Side-chain changes in a minibinder designed against HxlR

Target, the putative HTH-type transcriptional activator HxlR from Lactobacillaceae: MTDIIRKDVKDRLENGDYSCSKELTLSMFSGKWKIVVLFHLGTDGPYRFNELMRLLPRVTHKVLTNQLREMVEDGLISREVITDSRVKVTYRITDRGRSLMPILNQMYEWGEKRIKELQITLQINVNPVEEIKGDELR

Starting binder, 68 residues: MSLMEEFKQELRDIKEYFAEELEMADKDPSLTPEEKIEFVKSMRDDSKDALAKNFEQFLEALEKELEQ

Predicted complex (target, then binder):
């Protein structure tokens, strides 16, 4: 078997702790930044850690390190050492991670429609990133 | 947490990140000694950027506090 998942997720599956399959799916996005990371890597990755830090303003090194580690352990992305012209570490979406992209796209479309409704009904301006948690996906 | 405490915590997190990356490279049997040297050079450059960004964010936060 070449499949992979975080130990805590595996333990929960073996213990029957998930009451429905949607709980497993949601656990793959757990954490503030996993959706945004997966979107960037699936759209125009791969990326180095510092490049991801630049794409995610306000993320800390600790949070991004932990999020990336969990995503690697869940088999959604891979950490690759590239030795061609320079030696660097990059993160790349896997086939498993890419299979979540249609779901993320639907989440984005729903969120964007809702934001436009709220701009009208509450007469607010939607500010970039710093004031809206869960950032708009491109 | 205060602005100073947030700044100090990110400094520690930056240090931990680079220390862990260097340790993984040191233990990586697929890297030649020359490749390890090139990796350390990459980490040196990345650490400069990370430290500069942390100071910039701290300065921006302090300046915003003065505007209030």
């Amino acid at each position: 078997m070449t499949d992979i998942i975080r130990k805590d997720v595996k333990d929960r599956l073996e213990n029957g702790d998930y009451s429905c399959s949607k709980e497993l799916t949601l656990s793959m996005f757990s954490g503030k930044w996993k959706i945004v990371v997966l979107f960037h890597l699936g759209t125009d990755g791969p990326y180095r850690f510092n490049e991801l830090m630049r794409l995610l303003p306000r993320v800390t090194h600790k949070v991004l390190t932990n999020q990336l580690r969990e995503m690697v352990e869940d088999g959604l992305i891979s950490r690759e050492v590239i030795t061609d012209s320079r030696v660097k570490v990059t993160y790349r979406i896997t086939d498993r991670g890419r299979s979540l992209m249609p779901i993320l796209n639907q989440m984005y479309e729903w969120g964007e429609k809702r934001i436009k409704e709220l701009q009208i009904t509450l007469q607010i301006n939607v500010n970039p990133v710093e004031e809206i948690k869960g950032d708009e996906l491109r | 947490m205060s602005l100073m405490e947030e700044f100090k915590q990110e400094l520690r997190d930056i240090k931990e990140y680079f220390a862990e990356e260097l340790e993984m490279a040191d233990k990586d049997p697929s890297l030649t000694p020359e490749e390890k040297i090139e990796f350390v050079k990459s980490m040196r450059d990345d650490s400069k950027d990370a430290l500069a960004k942390n100071f910039e964010q701290f300065l921006e936060a302090l300046e915003k506090e003065l505007e209030q």

The site on the target was rich in basic residues. It included a helical surface bearing F49, N50, M53, R54, H61, K62 and R69, the adjoining loop residue R48, and a strand-and-loop segment from R79 to V89. All structures and binding effects described here were computed rather than measured.

In the starting model, the binder's first helix gathered E10, I14 and Y17 around target H61, while its E16, E20 and E21 formed salt bridges with target K62, R69 and R79, respectively. The second helix laid F39 against target V87 and V89, and paired D45 with target R86 and D46 with target R48. Each variant was made from, and compared with, the best design at that point, termed the template. Changed positions always refer to the binder.

Variant 1. With D to L at position 13 and D to E at position 45, predicted affinity for the target decreased sharply. In the template, D13 lay against target K62 and D45 formed a salt bridge with target R86. The variant could not be placed reliably on the target, so its contacts were unknown. Leucine removed a negative charge beside a lysine, and the longer glutamate may have fitted the arginine less well, but the two effects could not be separated. Neither change was kept.

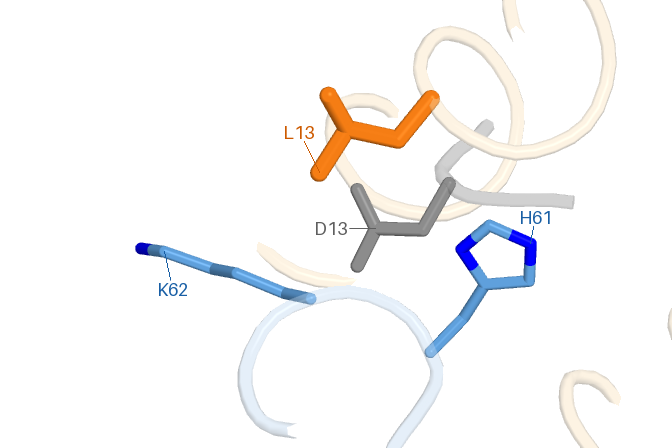
D to L at position 13 near target H61 and K62, with the old side chain in gray, the new one in orange and target residues in blue. In every panel, a dashed line is a polar contact in that particular model; a bond that most other predictions lack is treated as absent in the text.

Variant 2. With L to M at position 31, A to Q at position 50, A to S at position 52 and K to Y at position 53, modelled binding trailed that of the template. Binder Q50 reached target N50 and H61, where alanine had only grazed the histidine. Binder Y53 rested on target R54, replacing the lysine's hydrogen bond to the backbone of target M53. Position 31 stayed peripheral, position 52 had no lasting contact, and binder E35 lost touch with target V87. The added contacts thus brought no net benefit, and the starting design remained the template.

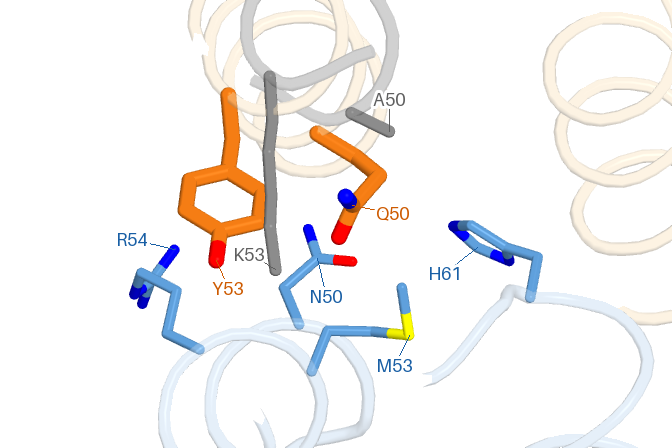
A to Q at position 50 and K to Y at position 53, with target N50, M53, R54 and H61.

Variant 3. In the computational screen, I to Q at position 14 and D to E at position 46 were predicted to weaken binding greatly. Binder I14 had packed against target H61, and binder D46 had combined a salt bridge to target R48 with a backbone hydrogen bond to target N50. No dependable arrangement emerged for the variant, which was discarded. A polar amide may have been a poor partner for the histidine ring, or the extra methylene at position 46 may have displaced the carboxylate.

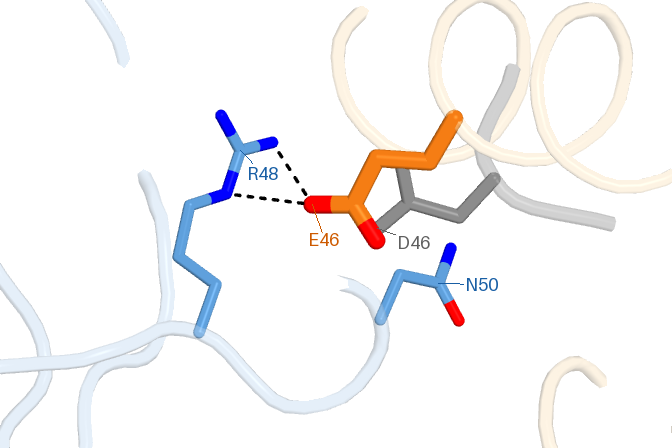
D to E at position 46, with target R48 and N50.

Variant 4. Following D to E at position 49 and K to Y at position 53, the binder was predicted to bind more strongly. Binder D49 had only brushed target N50 and R54, whereas E49 formed salt bridges with target R48 and R54 and lay against N50. Binder Y53 again traded the lysine's hydrogen bond for packing on target R54. Elsewhere, binder F39 gained contact with target V81, while binder Y17 and E35 drew away from target H61 and V87, respectively. A longer acid and an aromatic ring in place of a positive charge plausibly suited this arginine-rich patch, although neither was tested alone. This variant became the template.

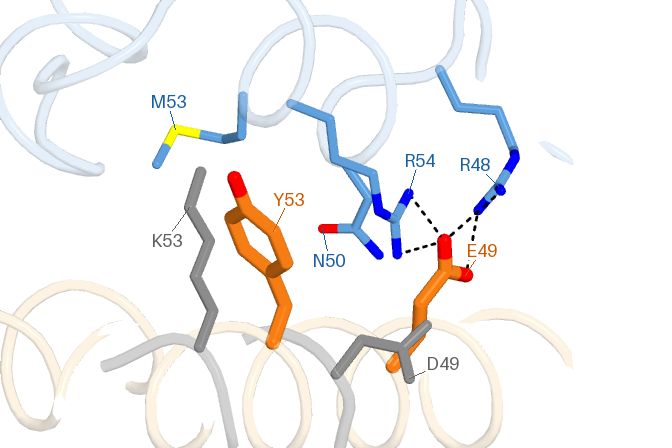
D to E at position 49 and K to Y at position 53, with target R48, N50, M53 and R54.

Variant 5. Owing to Y to S at position 17 and Y to N at position 53, the modelled complex weakened severely. The two rings had covered target F49 and R54, respectively, and without them no binding mode could be assigned with confidence. Small polar side chains presumably could not supply the broad surface that a ring offers to a phenyl or guanidinium group. Both tyrosines were retained.

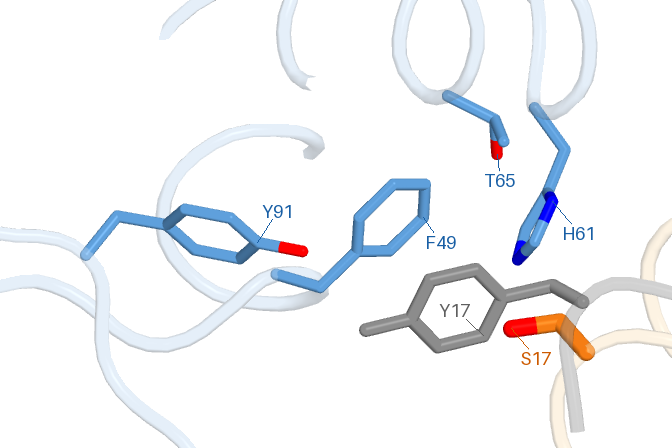
Y to S at position 17, with target F49, H61, T65 and Y91.

Variant 6. With E to S at position 20 and A to Q at position 50, computed affinity fell steeply. Binder E20 was by now only marginally in touch with target R69, and serine made no stable contact. Binder Q50 and Y17 both settled against target H61, but binder E35, F39 and E49 lost their packing on target T83, V81 and N50, respectively. As in variant 2, glutamine at position 50 accompanied a decline, possibly because its bulk shifted the helix. Removing an acid near an arginine may also have mattered. The template was unchanged.

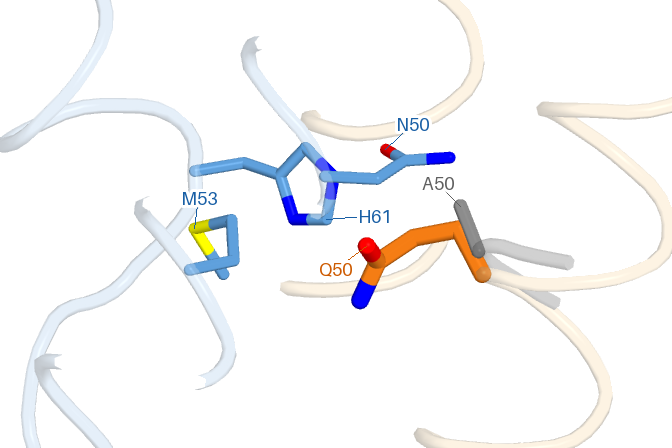
A to Q at position 50, with target N50, M53 and H61.

Variant 7. With E to L at position 21, E to R at position 38, D to H at position 46 and A to Q at position 50, predicted binding fell far behind that of the template. Binder E21 and D46 had been paired with target R79 and R48, E38 had leaned on target V87, and A50 had sat close to target N50 and H61. The variant yielded no trustworthy complex and was dropped. Removing three acids and adding an arginine probably eroded charge complementarity with the basic site.

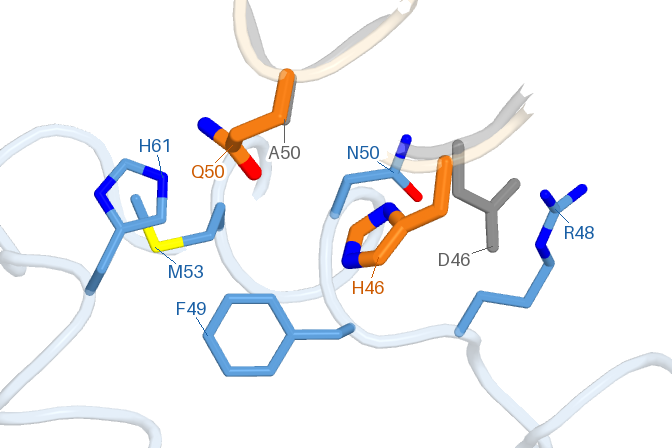
A to Q at position 50 and D to H at position 46, with target R48, F49, N50, M53 and H61.

Variant 8. In the screen, E to I at position 10, I to V at position 14, D to N at position 46 and E to F at position 49 were predicted to weaken binding drastically. Binder E10 had hydrogen-bonded to both the backbone and side chain of target H61, with binder I14 packed alongside. Binder D46 and E49 had together engaged target R48, N50 and R54. The variant's placement was uncertain, but an isoleucine side chain cannot form hydrogen bonds, and neither asparagine nor phenylalanine can form a salt bridge. These losses likely contributed, and no change was carried forward.

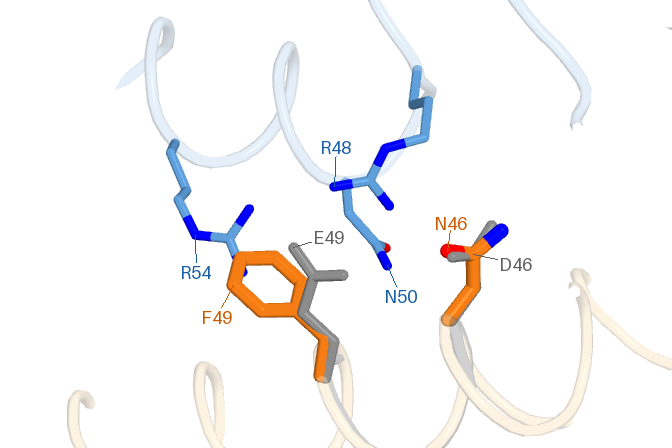
E to F at position 49 and D to N at position 46, superimposed on the template's pose, with target R48, N50 and R54.

Variant 9. Following E to R at both positions 21 and 38, the binder was expected to bind much more weakly. The glutamates had supplied a salt bridge to target R79 and packing on target V87, and no credible docked structure was obtained after their replacement. Charge reversal would be expected to repel target R79 and perhaps the basic residues flanking V87. The template kept both acids.

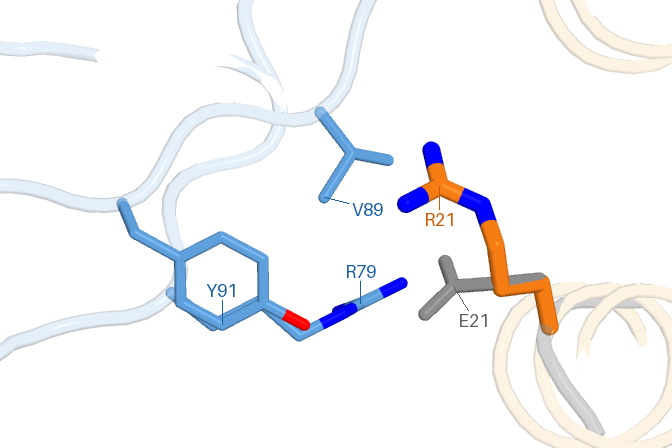
E to R at position 21, superimposed on the template's pose, with target R79, V89 and Y91.

Variant 10. Owing to Y to F at position 17 and Q to R at position 57, the predicted complex strengthened. Binder F17 preserved the contact with target F49 and restored the one with target H61. Binder Q57 had lacked a steady partner, whereas R57 hydrogen-bonded to the backbone of target P57 and V59. Binder Y53 also gained packing on target M53. Losing the hydroxyl may have let the ring seat more closely, and arginine's length and hydrogen-bond donors appeared suited to the loop's carbonyls. Both changes entered the template.

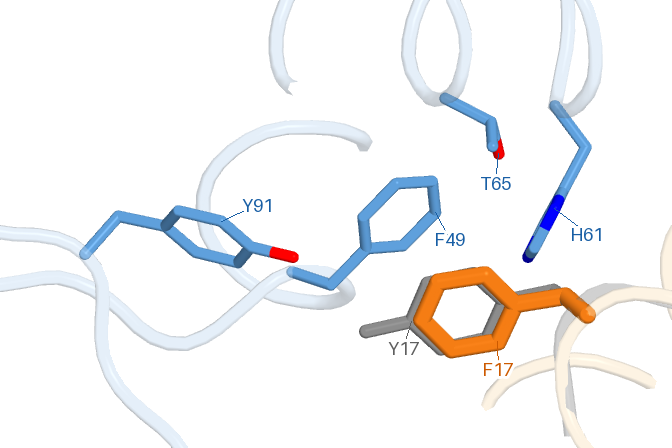
Y to F at position 17, with target F49, H61, T65 and Y91.

Variant 11. With E to D at position 35 and K to E at position 48, predicted affinity was essentially maintained. Binder E35 had rested on target T83, while the shorter aspartate only skimmed target T83 and V87. Position 48 made no sustained contact in either form, suggesting that extra negative charge offered little without a partner. The changes were not adopted.

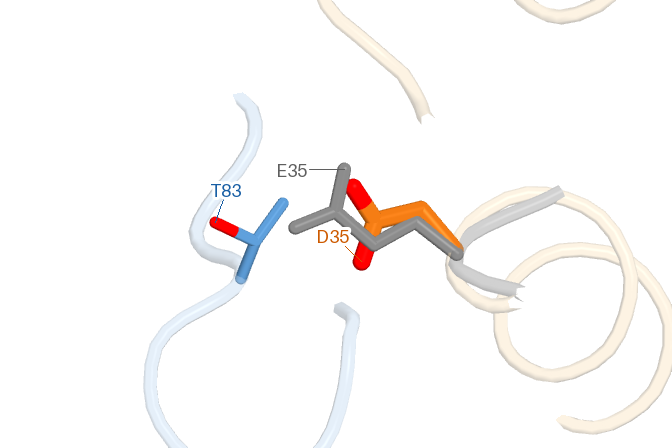
E to D at position 35, with target T83.

Variant 12. With E to D at position 35 and S to T at position 42, computed binding resembled that of the template. Position 35 moved from target T83 to V87. Binder T42 preserved serine's hydrogen bond to the backbone of target V87 and added packing against target K88. However, binder F39 lost contact with target V81, and binder R57 lost its bond to target P57. Gains and losses may have cancelled, and the template stood.

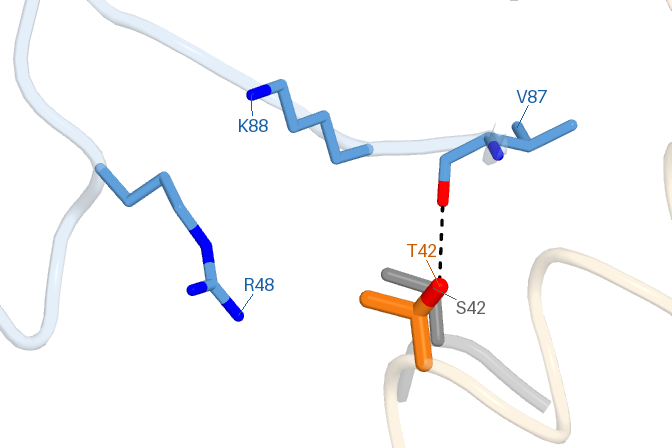
S to T at position 42, with target R48, V87 and K88.

Variant 13. The reversions F to Y at position 17 and E to D at position 49 were predicted to weaken binding. Binder Y17 touched target F49 but no longer H61. Binder D49 kept a salt bridge to target R54 and hydrogen-bonded to target N50, but lacked the bridge to target R48. The bond from binder R57 to target P57 also disappeared. The result supported the value of binder F17 and E49 as a pair, and both were retained.

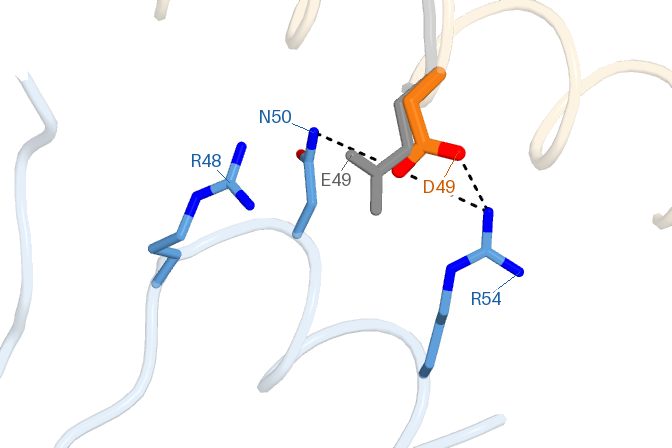
E to D at position 49, with target R48, N50 and R54.

Variant 14. Following D to T at position 13 and S to V at position 42, the binder was modelled to bind more weakly. Binder T13 kept the contact with target K62 and added target H61, but carried no charge. Binder V42 packed against target V87 without the hydrogen bond to its backbone. New links from binder E10 to the backbone of target K62 and from binder E20 to target R69 did not compensate. Loss of the hydroxyl, the acid or both was the likely cost, and the variant was set aside.

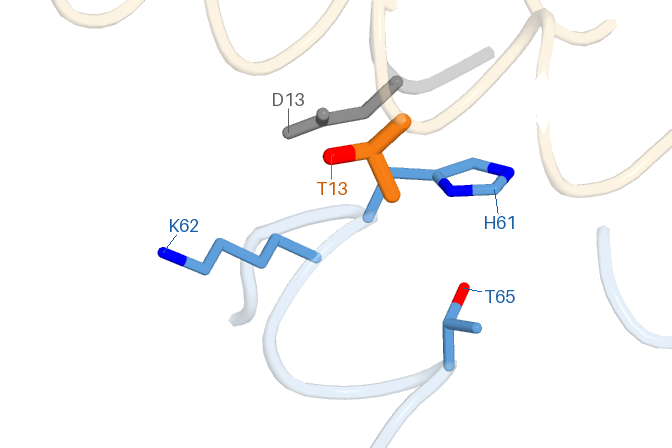
D to T at position 13, with target H61, K62 and T65.

Variant 15. Owing to E to D at position 35, I to K at position 37, S to T at position 42 and E to A at position 67, the computed complex strengthened. Position 35 again shifted from target T83 to V87. Binder T42 held the hydrogen bond to the backbone of target V87 and now packed on target R86 and K88. Binder E49 gained a hydrogen bond to target N50, while binder F39 left target V81. Only the changes at positions 37 and 67 distinguished this design from variant 12, and neither position steadily touched the target, so direct contacts did not explain their effect. All four changes were carried forward.

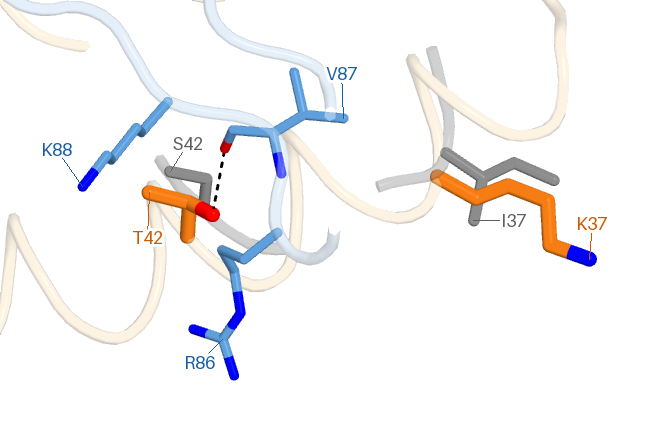
S to T at position 42 and I to K at position 37, with target R86, V87 and K88.

Variant 16. With E to D at position 23 and E to A at position 60, predicted affinity remained about the same. Neither position engaged the target before or after the change. Binder K64 came close to the like-charged target R58 with no evident net penalty. The template was left as it was.

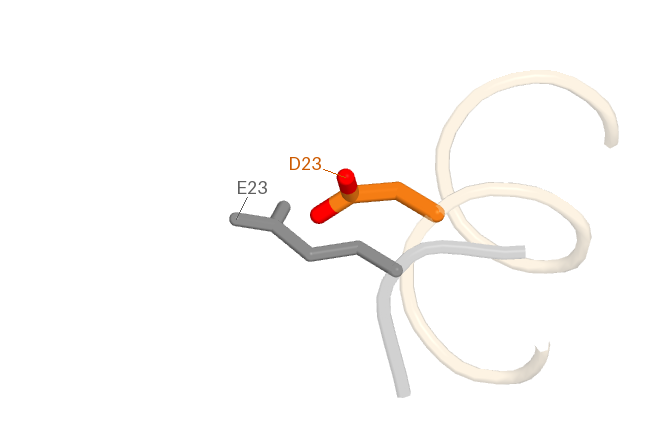
E to D at position 23, with no target residue near enough to be drawn.

The best design overall was variant 15, which had a confidently modelled interface and was predicted to bind far better than the starting design. It combined the substituted residues F17, D35, K37, T42, E49, Y53, R57 and A67.

Final binder sequence: MSLMEEFKQELRDIKEFFAEELEMADKDPSLTPEDKKEFVKTMRDDSKEALAYNFERFLEALEKELAQ

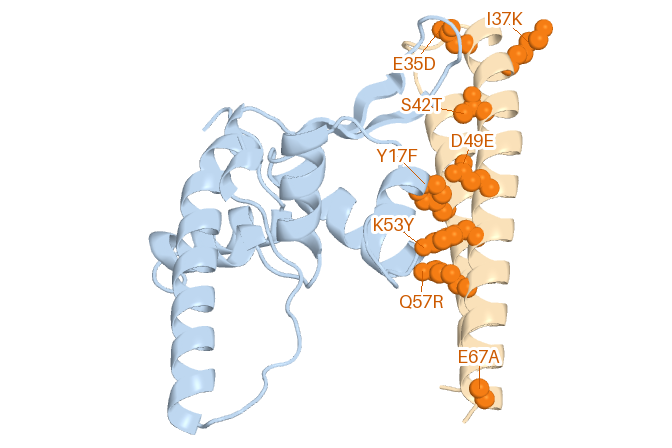
The final complex, with the target in pale blue, the binder in pale orange and side chains differing from the start as orange spheres.

The predictions favored a binder that placed acids directly opposite the target's arginines: binder E21 at target R79, D45 at target R86, D46 at target R48, and the longer E49 between target R48 and R54. They also favored aromatic packing, with binder F17 on target F49 and H61 and binder Y53 on target R54, alongside the retained hydrophobic contacts of binder I14, M24 and F39. Hydrogen bonds to the target backbone came from glutamate at position 10, a small hydroxyl-bearing residue at position 42 and arginine at position 57. Positions 23, 35, 48 and 60 tolerated the changes tried. The predictions disfavored variants that removed or reversed interface acids, lengthened the aspartates at positions 45 or 46, replaced the aromatic rings with small polar groups, or put glutamine in place of alanine at position 50. Because every variant combined changes, these preferences at individual positions remained inferences.